# Mutational analysis of an antibody interface with an HPF/RaiA family protein

The target was an HPF/RaiA family ribosome-associated protein from Actinomycetota.

Target sequence: MDERKLVSEFRDRLRVIAEFRENETEKVRDVLFGRLNSRLARWEPSQVELELSVKERGTHSQRMVLECWISGMPKFVATSTESEIDKGLVEVRDDLWNQINREVTKSETARNR

Starting antibody Fv, with each chain numbered sequentially: VH: EVQLVESGAEVKKPGSSVKVSCKASGGTFSSYTFSWVRQAPGQGLEWMGGIIPIYGTTNYAQKFQGRVTITADRSTSTVYMELSGLRSEDTAVYYCARSNFYYFSIYFDLWGRGTLVTVSS VL: QSVLTQPPSASGTPGQRVTISCSGSSSNIGKFFVYWYQQLPGTAPKLLIYRNDKRPSGVPDRFSGSKSGTSASLAISGLRSEDEADYYCATSDFGSKTPVFGGGTKLTVL

Predicted starting complex, target first:
Amino acid sequence: MDERKLVSEFRDRLRVIAEFRENETEKVRDVLFGRLNSRLARWEPSQVELELSVKERGTHSQRMVLECWISGMPKFVATSTESEIDKGLVEVRDDLWNQINREVTKSETARNR
Amino acid sequence: EVQLVESGAEVKKPGSSVKVSCKASGGTFSSYTFSWVRQAPGQGLEWMGGIIPIYGTTNYAQKFQGRVTITADRSTSTVYMELSGLRSEDTAVYYCARSNFYYFSIYFDLWGRGTLVTVSS
Amino acid sequence: QSVLTQPPSASGTPGQRVTISCSGSSSNIGKFFVYWYQQLPGTAPKLLIYRNDKRPSGVPDRFSGSKSGTSASLAISGLRSEDEADYYCATSDFGSKTPVFGGGTKLTVL
Repeated sequence: MDERKLVSEFRDRLRVIAEFRENETEKVRDVLFGRLNSRLARWEPSQVELELSVKERGTHSQRMVLECWISGMPKFVATSTESEIDKGLVEVRDDLWNQINREVTKSETARNR
Repeated sequence: EVQLVESGAEVKKPGSSVKVSCKASGGTFSSYTFSWVRQAPGQGLEWMGGIIPIYGTTNYAQKFQGRVTITADRSTSTVYMELSGLRSEDTAVYYCARSNFYYFSIYFDLWGRGTLVTVSS
Repeated sequence: QSVLTQPPSASGTPGQRVTISCSGSSSNIGKFFVYWYQQLPGTAPKLLIYRNDKRPSGVPDRFSGSKSGTSASLAISGLRSEDEADYYCATSDFGSKTPVFGGGTKLTVL
């Protein structure tokens, strides 16, 4: 068997849970990992897990949460209250990207001092 | 209602094969990876293998390589495990379990109740 | 025999703190998240700890997990008689390219 499936890709490390629909799971992965792959590339996929959820979907209180665990780092949490799911996905993706970038920059600055 | 329902208990003779089914009901099928885990009486849990139905990819523990075959039928939301060349030490409870990832994770969020396979001498 | 080593048994009295160890290597615990399962007699395993130290909803906070280097530990504080069960650590193993369970620990509450 292809060893890539054992080691996996970053997109395979994402849980998509309620209230996302089953038919959205591939779109969600395409949107998120179209940008996150390069940010995460300094780690192996086996070191990373992500979880995406949306609560109170379709209401004023709709809230999307993207959580990311990377071995050896604090948990990252990005949230969005955008009413449109596609906009919310972009917002949590970009927020997570920025949070990880700050930790990478902090780590590189400490090493290079 | 989300559950995993395995087929019923079986009694088998040495040298034969068994095929156990696991039907995923009340939830989505294509979002999950399914695994088979067995437990002989008085013994520990053993991961046997799994399948990622959306990719059609399987992985098997070395101990079972060549004897175990795991398949999925997406139209019926059912996973199967077939174990051949049965011996008395294959007497065990066989569990199916799922994880909400597209890799062979040990993070299972749902287990079946297990099914007993007895290999009589 | 598992690549994850647990003591075969552990014991404690009600109210005590008990720890259960899980020893692995750089190719498993050192690389991957660790999970713990509780198995009460006659039942399917139940997830107790995920991603080294997180509890699913419904698991009391007296259960805690930790990981250091190539070893992991499950701690149970305020031990109760209903904690009498088998406990398994689990993770991925790069050497075998599969998930694996530890050998299990039978916890007796005296």

All structures and outcomes described here were computational predictions, and none was confirmed by experiment.

## Contacts around target Glu22, Arg13, Arg15 and Glu49

The first trial mutated heavy-chain serine 31 to arginine and heavy-chain tyrosine 107 to asparagine. The serine had grazed target Thr25, and the tyrosine target Arg15 and Glu49. The modelled interface deteriorated relative to the starting design, which remained the baseline. Arg31 reached target Glu22 and the Val16 backbone, but Asn107 only brushed Glu49, and heavy-chain Asp109 lost its salt bridge to target Arg15. Neither mutation could be blamed individually.

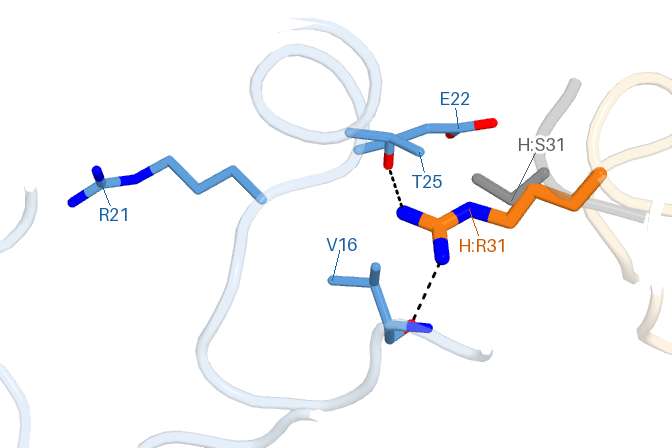
Heavy-chain serine 31 to arginine near target Val16, Glu22 and Thr25, with the old side chain gray, the new one orange and target residues blue. Here and below, any dashes link polar atoms that lie close in one sampled model; the text counts only contacts that most of the models share.

The second trial changed heavy-chain phenylalanine 101 to leucine, replacing a CDR-H3 ring that lay against target Arg13, Leu14, Arg15 and Glu49. The modelled interface deteriorated sharply, and no reliable pose emerged. Leucine probably could not cover this strand surface as a broad, flat ring did.

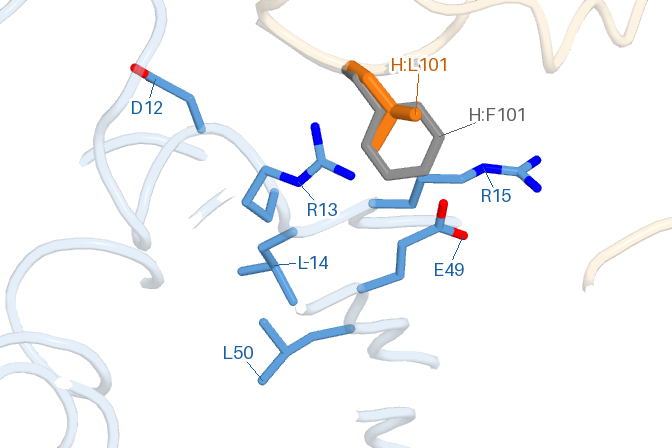
Heavy-chain phenylalanine 101 to leucine, beside target Arg13, Leu14, Arg15 and Glu49.

The third trial combined heavy-chain aspartate 109 to isoleucine with light-chain arginine 51 to serine. Asp109 had paired with target Arg15, while Arg51 had paired with target Glu49 and rested on Trp69. A severe deterioration followed, leaving the antibody's placement uncertain. Lost charge pairing was a plausible cause.

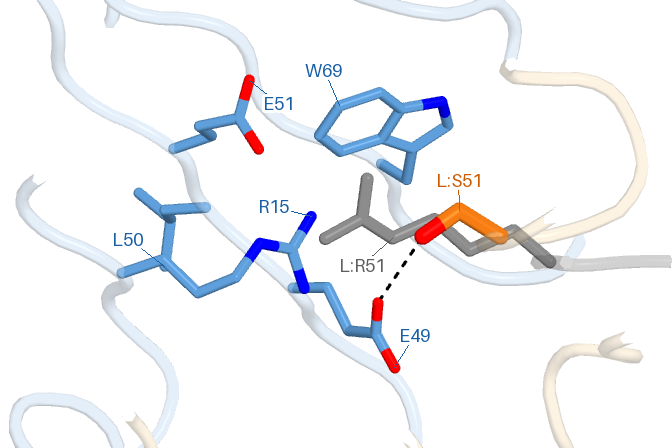
Light-chain arginine 51 to serine, near target Glu49 and Trp69.

The fourth trial mutated heavy-chain tyrosine 103 to aspartate. The tyrosine had hydrogen-bonded to target Arg13 and Glu49. The modelled interface improved, and this design became the baseline. Asp103 formed a salt bridge with target Arg13 and a hydrogen bond with Ser8, suggesting that a compact acid suited this site. Elsewhere, light-chain Lys31 gained contact with target Gln47. The bridge from heavy-chain Asp109 to target Arg15 disappeared, so it was apparently dispensable.

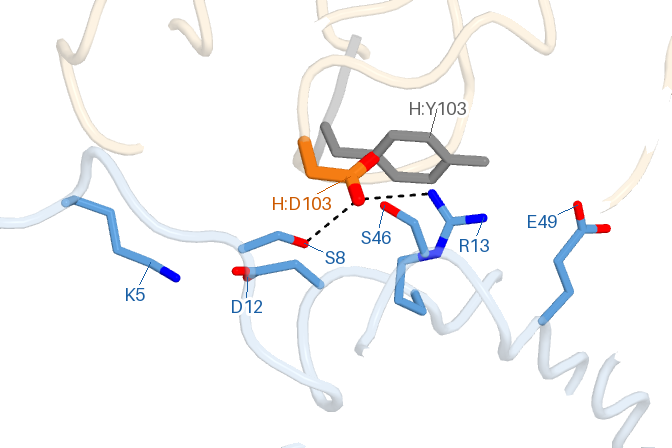
Heavy-chain tyrosine 103 to aspartate, with target Ser8, Arg13 and Glu49.

## CDR-L1 and the neighbouring CDR-H3

The fifth trial changed light-chain lysine 31 to arginine. The lysine had lain against target Gln47, with backbone hydrogen bonds to Gln47 and Ser71. The modelled interface deteriorated greatly and lacked a dependable pose. Since the charge was conserved, the bulkier tip of arginine may have fitted poorly.

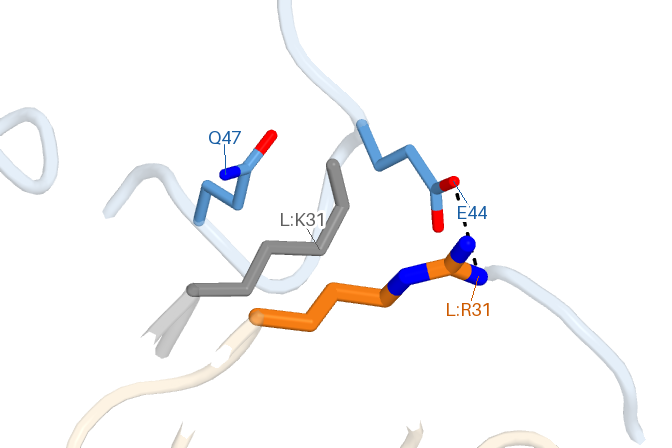
Light-chain lysine 31 to arginine, near target Glu44 and Gln47.

At the same site beside target Gln47, the sixth trial mutated light-chain lysine 31 to asparagine. The deterioration was again large. Asn31 preserved the backbone hydrogen bonds but no longer packed against Gln47, implying that the fit of lysine's long, slender side chain mattered.

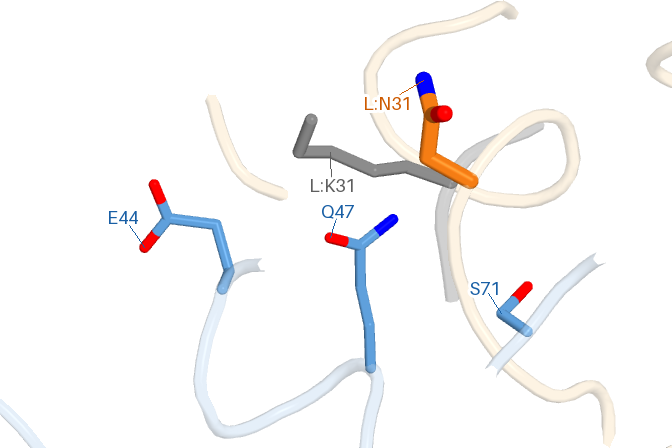
Light-chain lysine 31 to asparagine, with target Glu44, Gln47 and Ser71.

The seventh trial paired heavy-chain phenylalanine 101 to proline with light-chain phenylalanine 32 to tryptophan. Phe101 had covered target Arg13, Arg15 and Glu49, and Phe32 had met target Glu44, Ser46 and Gln47. The modelled interface deteriorated severely, with no trustworthy placement. Proline removed an aromatic ring and may have distorted the loop, although tryptophan's bulk could also have contributed.

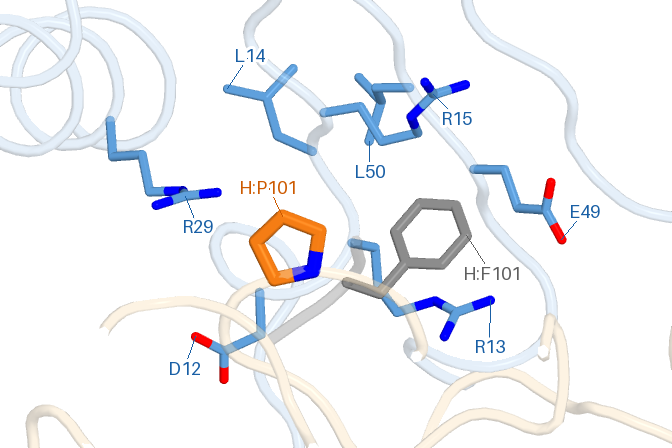
Heavy-chain phenylalanine 101 to proline, overlaid on the baseline pose near target Arg13, Arg15 and Glu49.

The eighth trial introduced heavy-chain aspartate 103 to asparagine and light-chain phenylalanine 33 to tyrosine. Asp103 had engaged target Ser8 and Arg13, while Phe33 had nestled against target Glu49, Trp69, Ile70 and Ser71. Together the mutations caused a steep deterioration and left the pose unresolved. The neutral amide could not form a salt bridge, and the added hydroxyl may have lacked room; either might have been responsible.

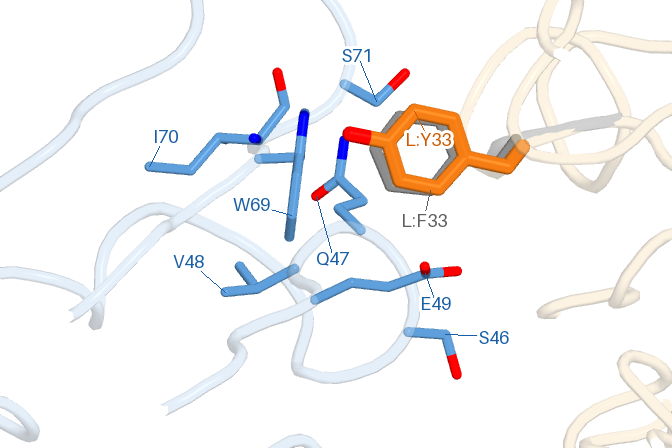
Light-chain phenylalanine 33 to tyrosine, overlaid on the baseline pose beside target Glu49, Trp69, Ile70 and Ser71.

The ninth trial combined heavy-chain serine 105 to aspartate with light-chain phenylalanine 33 to isoleucine. Ser105 had only skimmed target Arg13, whereas Phe33 had occupied the patch around target Trp69. The modelled interface deteriorated sharply. Asp105 gained a salt bridge to Arg13, but the antibody shifted, and Ile33 touched only target Ser46 and Trp69. The new charge pair probably could not offset the disturbed packing.

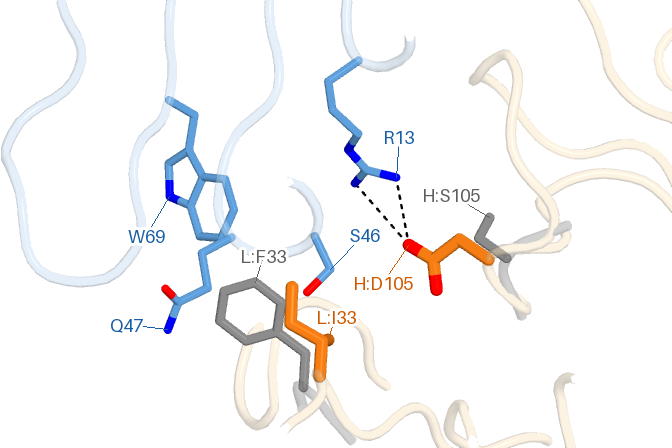
Light-chain phenylalanine 33 to isoleucine and heavy-chain serine 105 to aspartate near target Arg13, Ser46 and Trp69, with the baseline antibody overlaid on the new pose.

The tenth trial changed heavy-chain phenylalanine 101 to glutamate and light-chain phenylalanine 33 to asparagine. Both rings had contacted target Glu49. The result was a large deterioration, without a credible pose. Polar replacements presumably sacrificed packing, and Glu101 may also have repelled Glu49.

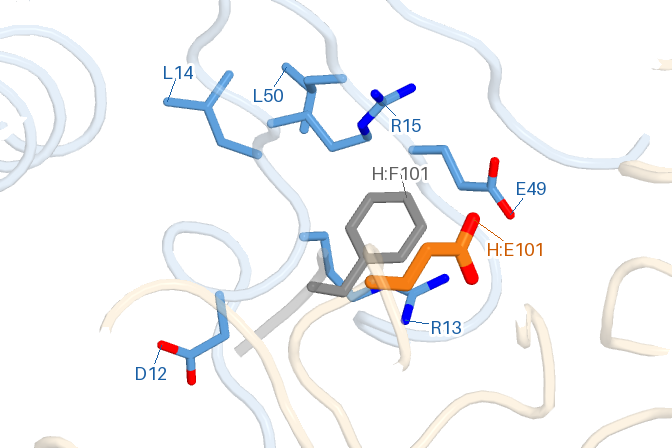
Heavy-chain phenylalanine 101 to glutamate, overlaid on the baseline pose near target Arg13, Arg15 and Glu49.

## Heavy-chain contacts with target Asp12 and Glu49

The eleventh trial mutated heavy-chain tyrosine 55 to tryptophan. This CDR-H2 tyrosine had leaned on target Lys5 and Asp12 and hydrogen-bonded to the latter. The modelled interface deteriorated greatly. Trp55 still touched Asp12 but lost the hydrogen bond and the Lys5 contact, suggesting that the larger ring could not substitute for a well-placed hydroxyl.

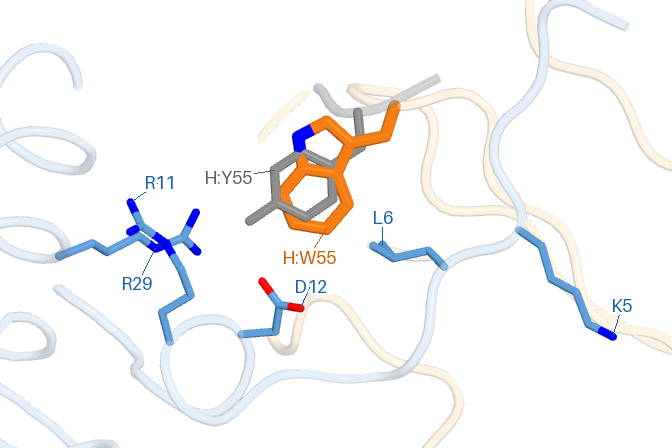
Heavy-chain tyrosine 55 to tryptophan, beside target Lys5 and Asp12.

The twelfth trial joined heavy-chain tyrosine 102 to leucine with heavy-chain tyrosine 107 to arginine. Tyr102 had contacted target Asp12 and Arg29, and Tyr107 had rested on target Glu49. The modelled interface improved, and both mutations entered the baseline alongside Asp103. Leu102 gave up Arg29 but retained the packing and main-chain hydrogen bond with Asp12. Arg107 formed a salt bridge with Glu49, which may have outweighed its proximity to the positive target Arg15. Neither mutation was tested alone.

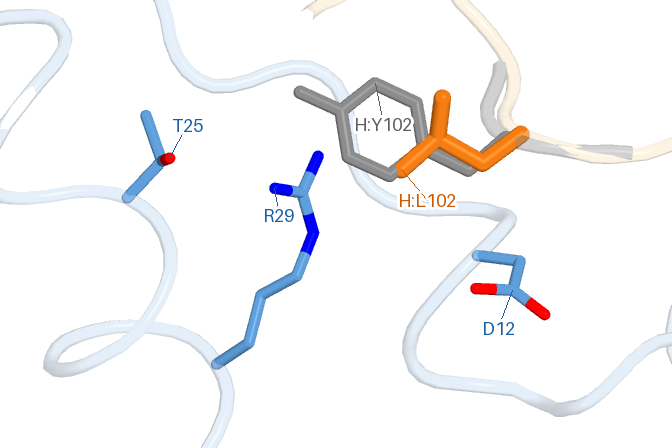
Heavy-chain tyrosine 102 to leucine, with target Asp12, Thr25 and Arg29.

## Contacts around target Arg15, Gln47 and Trp69

The thirteenth trial combined heavy-chain asparagine 100 to aspartate with light-chain lysine 31 to arginine. The original residues had lain against target Arg15 and Gln47, respectively. The modelled interface deteriorated severely. The pose moved, and neither new residue kept a stable contact, so the acid formed no lasting pair with Arg15. Arg31, already harmful alone, may have accounted for the loss.

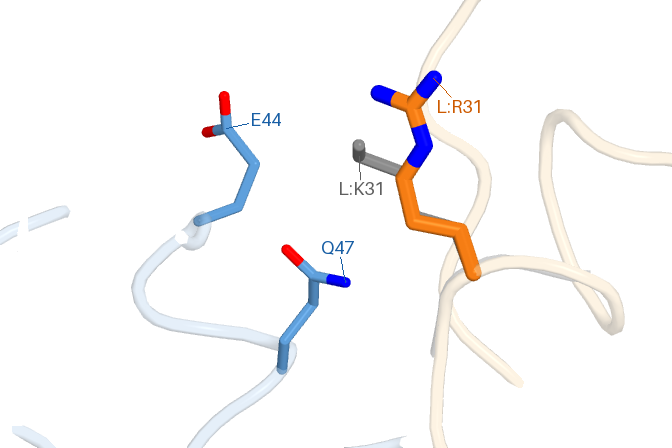
Light-chain lysine 31 to arginine, shown with target Glu44 and Gln47.

The fourteenth trial paired light-chain lysine 31 to arginine with light-chain serine 92 to tryptophan. Lys31 had engaged target Gln47 and Ser71, while Ser92 had scarcely reached target Ser46. The modelled interface deteriorated, though less steeply. Arg31 kept the backbone hydrogen bonds and formed a salt bridge with target Glu44, and Trp92 settled against Ser46. Packing between position 31 and Gln47 was lost, as with asparagine, and perhaps mattered more than these gains.

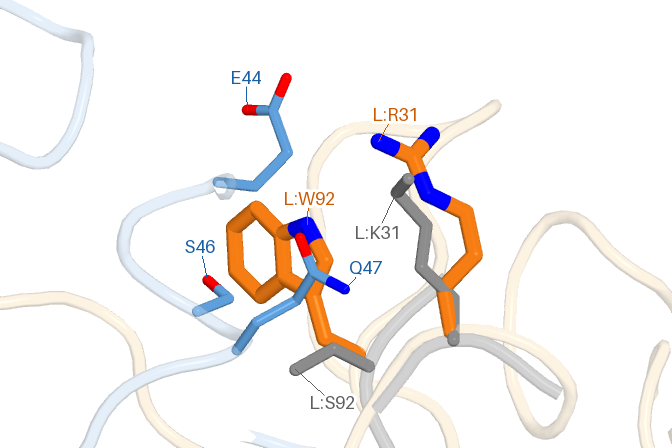
Light-chain lysine 31 to arginine and serine 92 to tryptophan, near target Glu44, Ser46 and Gln47.

The fifteenth trial tested light-chain phenylalanine 33 to isoleucine alone. The ring had spanned target Gln47 to Glu49 and Trp69 to Ser71. A deterioration of the modelled interface resulted. Ile33 retained only Glu49 and Trp69, the antibody shifted, and light-chain Lys31 lost hold of Gln47. New heavy-chain contacts did not compensate, suggesting that the ring helped to position CDR-L1.

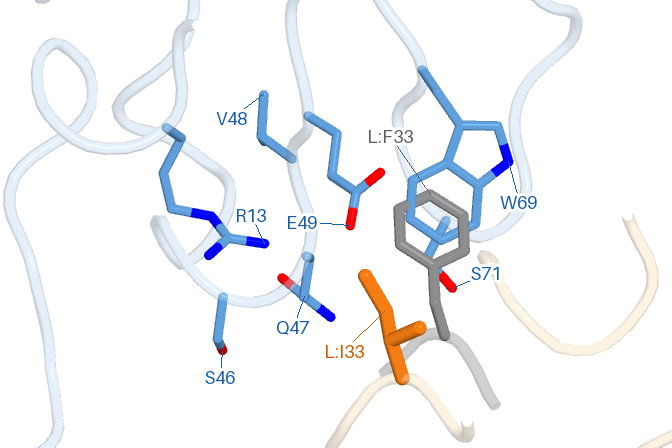
Light-chain phenylalanine 33 to isoleucine, with target Gln47, Glu49, Trp69 and Ser71.

## The interface as a whole

The best design came from the twelfth trial and carried three heavy-chain mutations: tyrosine 102 to leucine, tyrosine 103 to aspartate and tyrosine 107 to arginine. Its modelled interface was greatly improved over the start and was predicted with confidence.

Final sequences: VH: EVQLVESGAEVKKPGSSVKVSCKASGGTFSSYTFSWVRQAPGQGLEWMGGIIPIYGTTNYAQKFQGRVTITADRSTSTVYMELSGLRSEDTAVYYCARSNFLDFSIRFDLWGRGTLVTVSS VL: QSVLTQPPSASGTPGQRVTISCSGSSSNIGKFFVYWYQQLPGTAPKLLIYRNDKRPSGVPDRFSGSKSGTSASLAISGLRSEDEADYYCATSDFGSKTPVFGGGTKLTVL

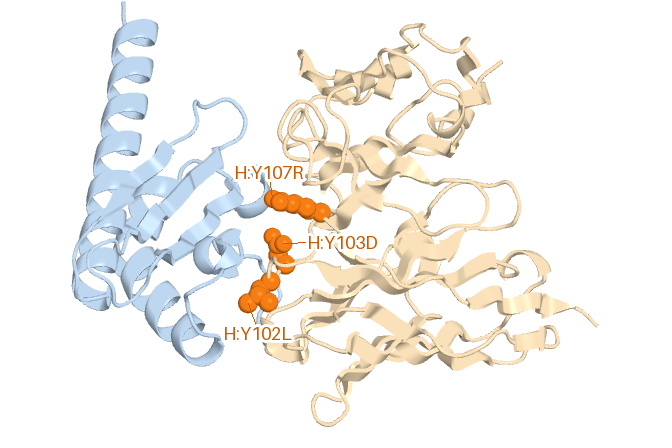
The final complex, with the target pale blue, the antibody pale orange and the mutated side chains as orange spheres.

The predictions favored complementary charges facing the target's strands: an acid at heavy-chain 103 for target Arg13 and, on the evidence of paired mutations, arginines at heavy-chain 107 and light-chain 51 for target Glu49. They also favored phenylalanine at heavy-chain 101, over target Arg13 and Arg15, and at light-chain 33, against target Trp69. Target Asp12 was best served by the hydrogen-bonding heavy-chain Tyr55 and by the backbone of heavy-chain 102, where leucine sufficed, and target Gln47 by light-chain Lys31.

The changes to avoid, according to these predictions, were smaller or more polar replacements for those phenylalanines, tryptophan at heavy-chain 55, and arginine or asparagine at light-chain 31. An added salt bridge did not improve the modelled interface when the light-chain packing around target Gln47 was lost with it.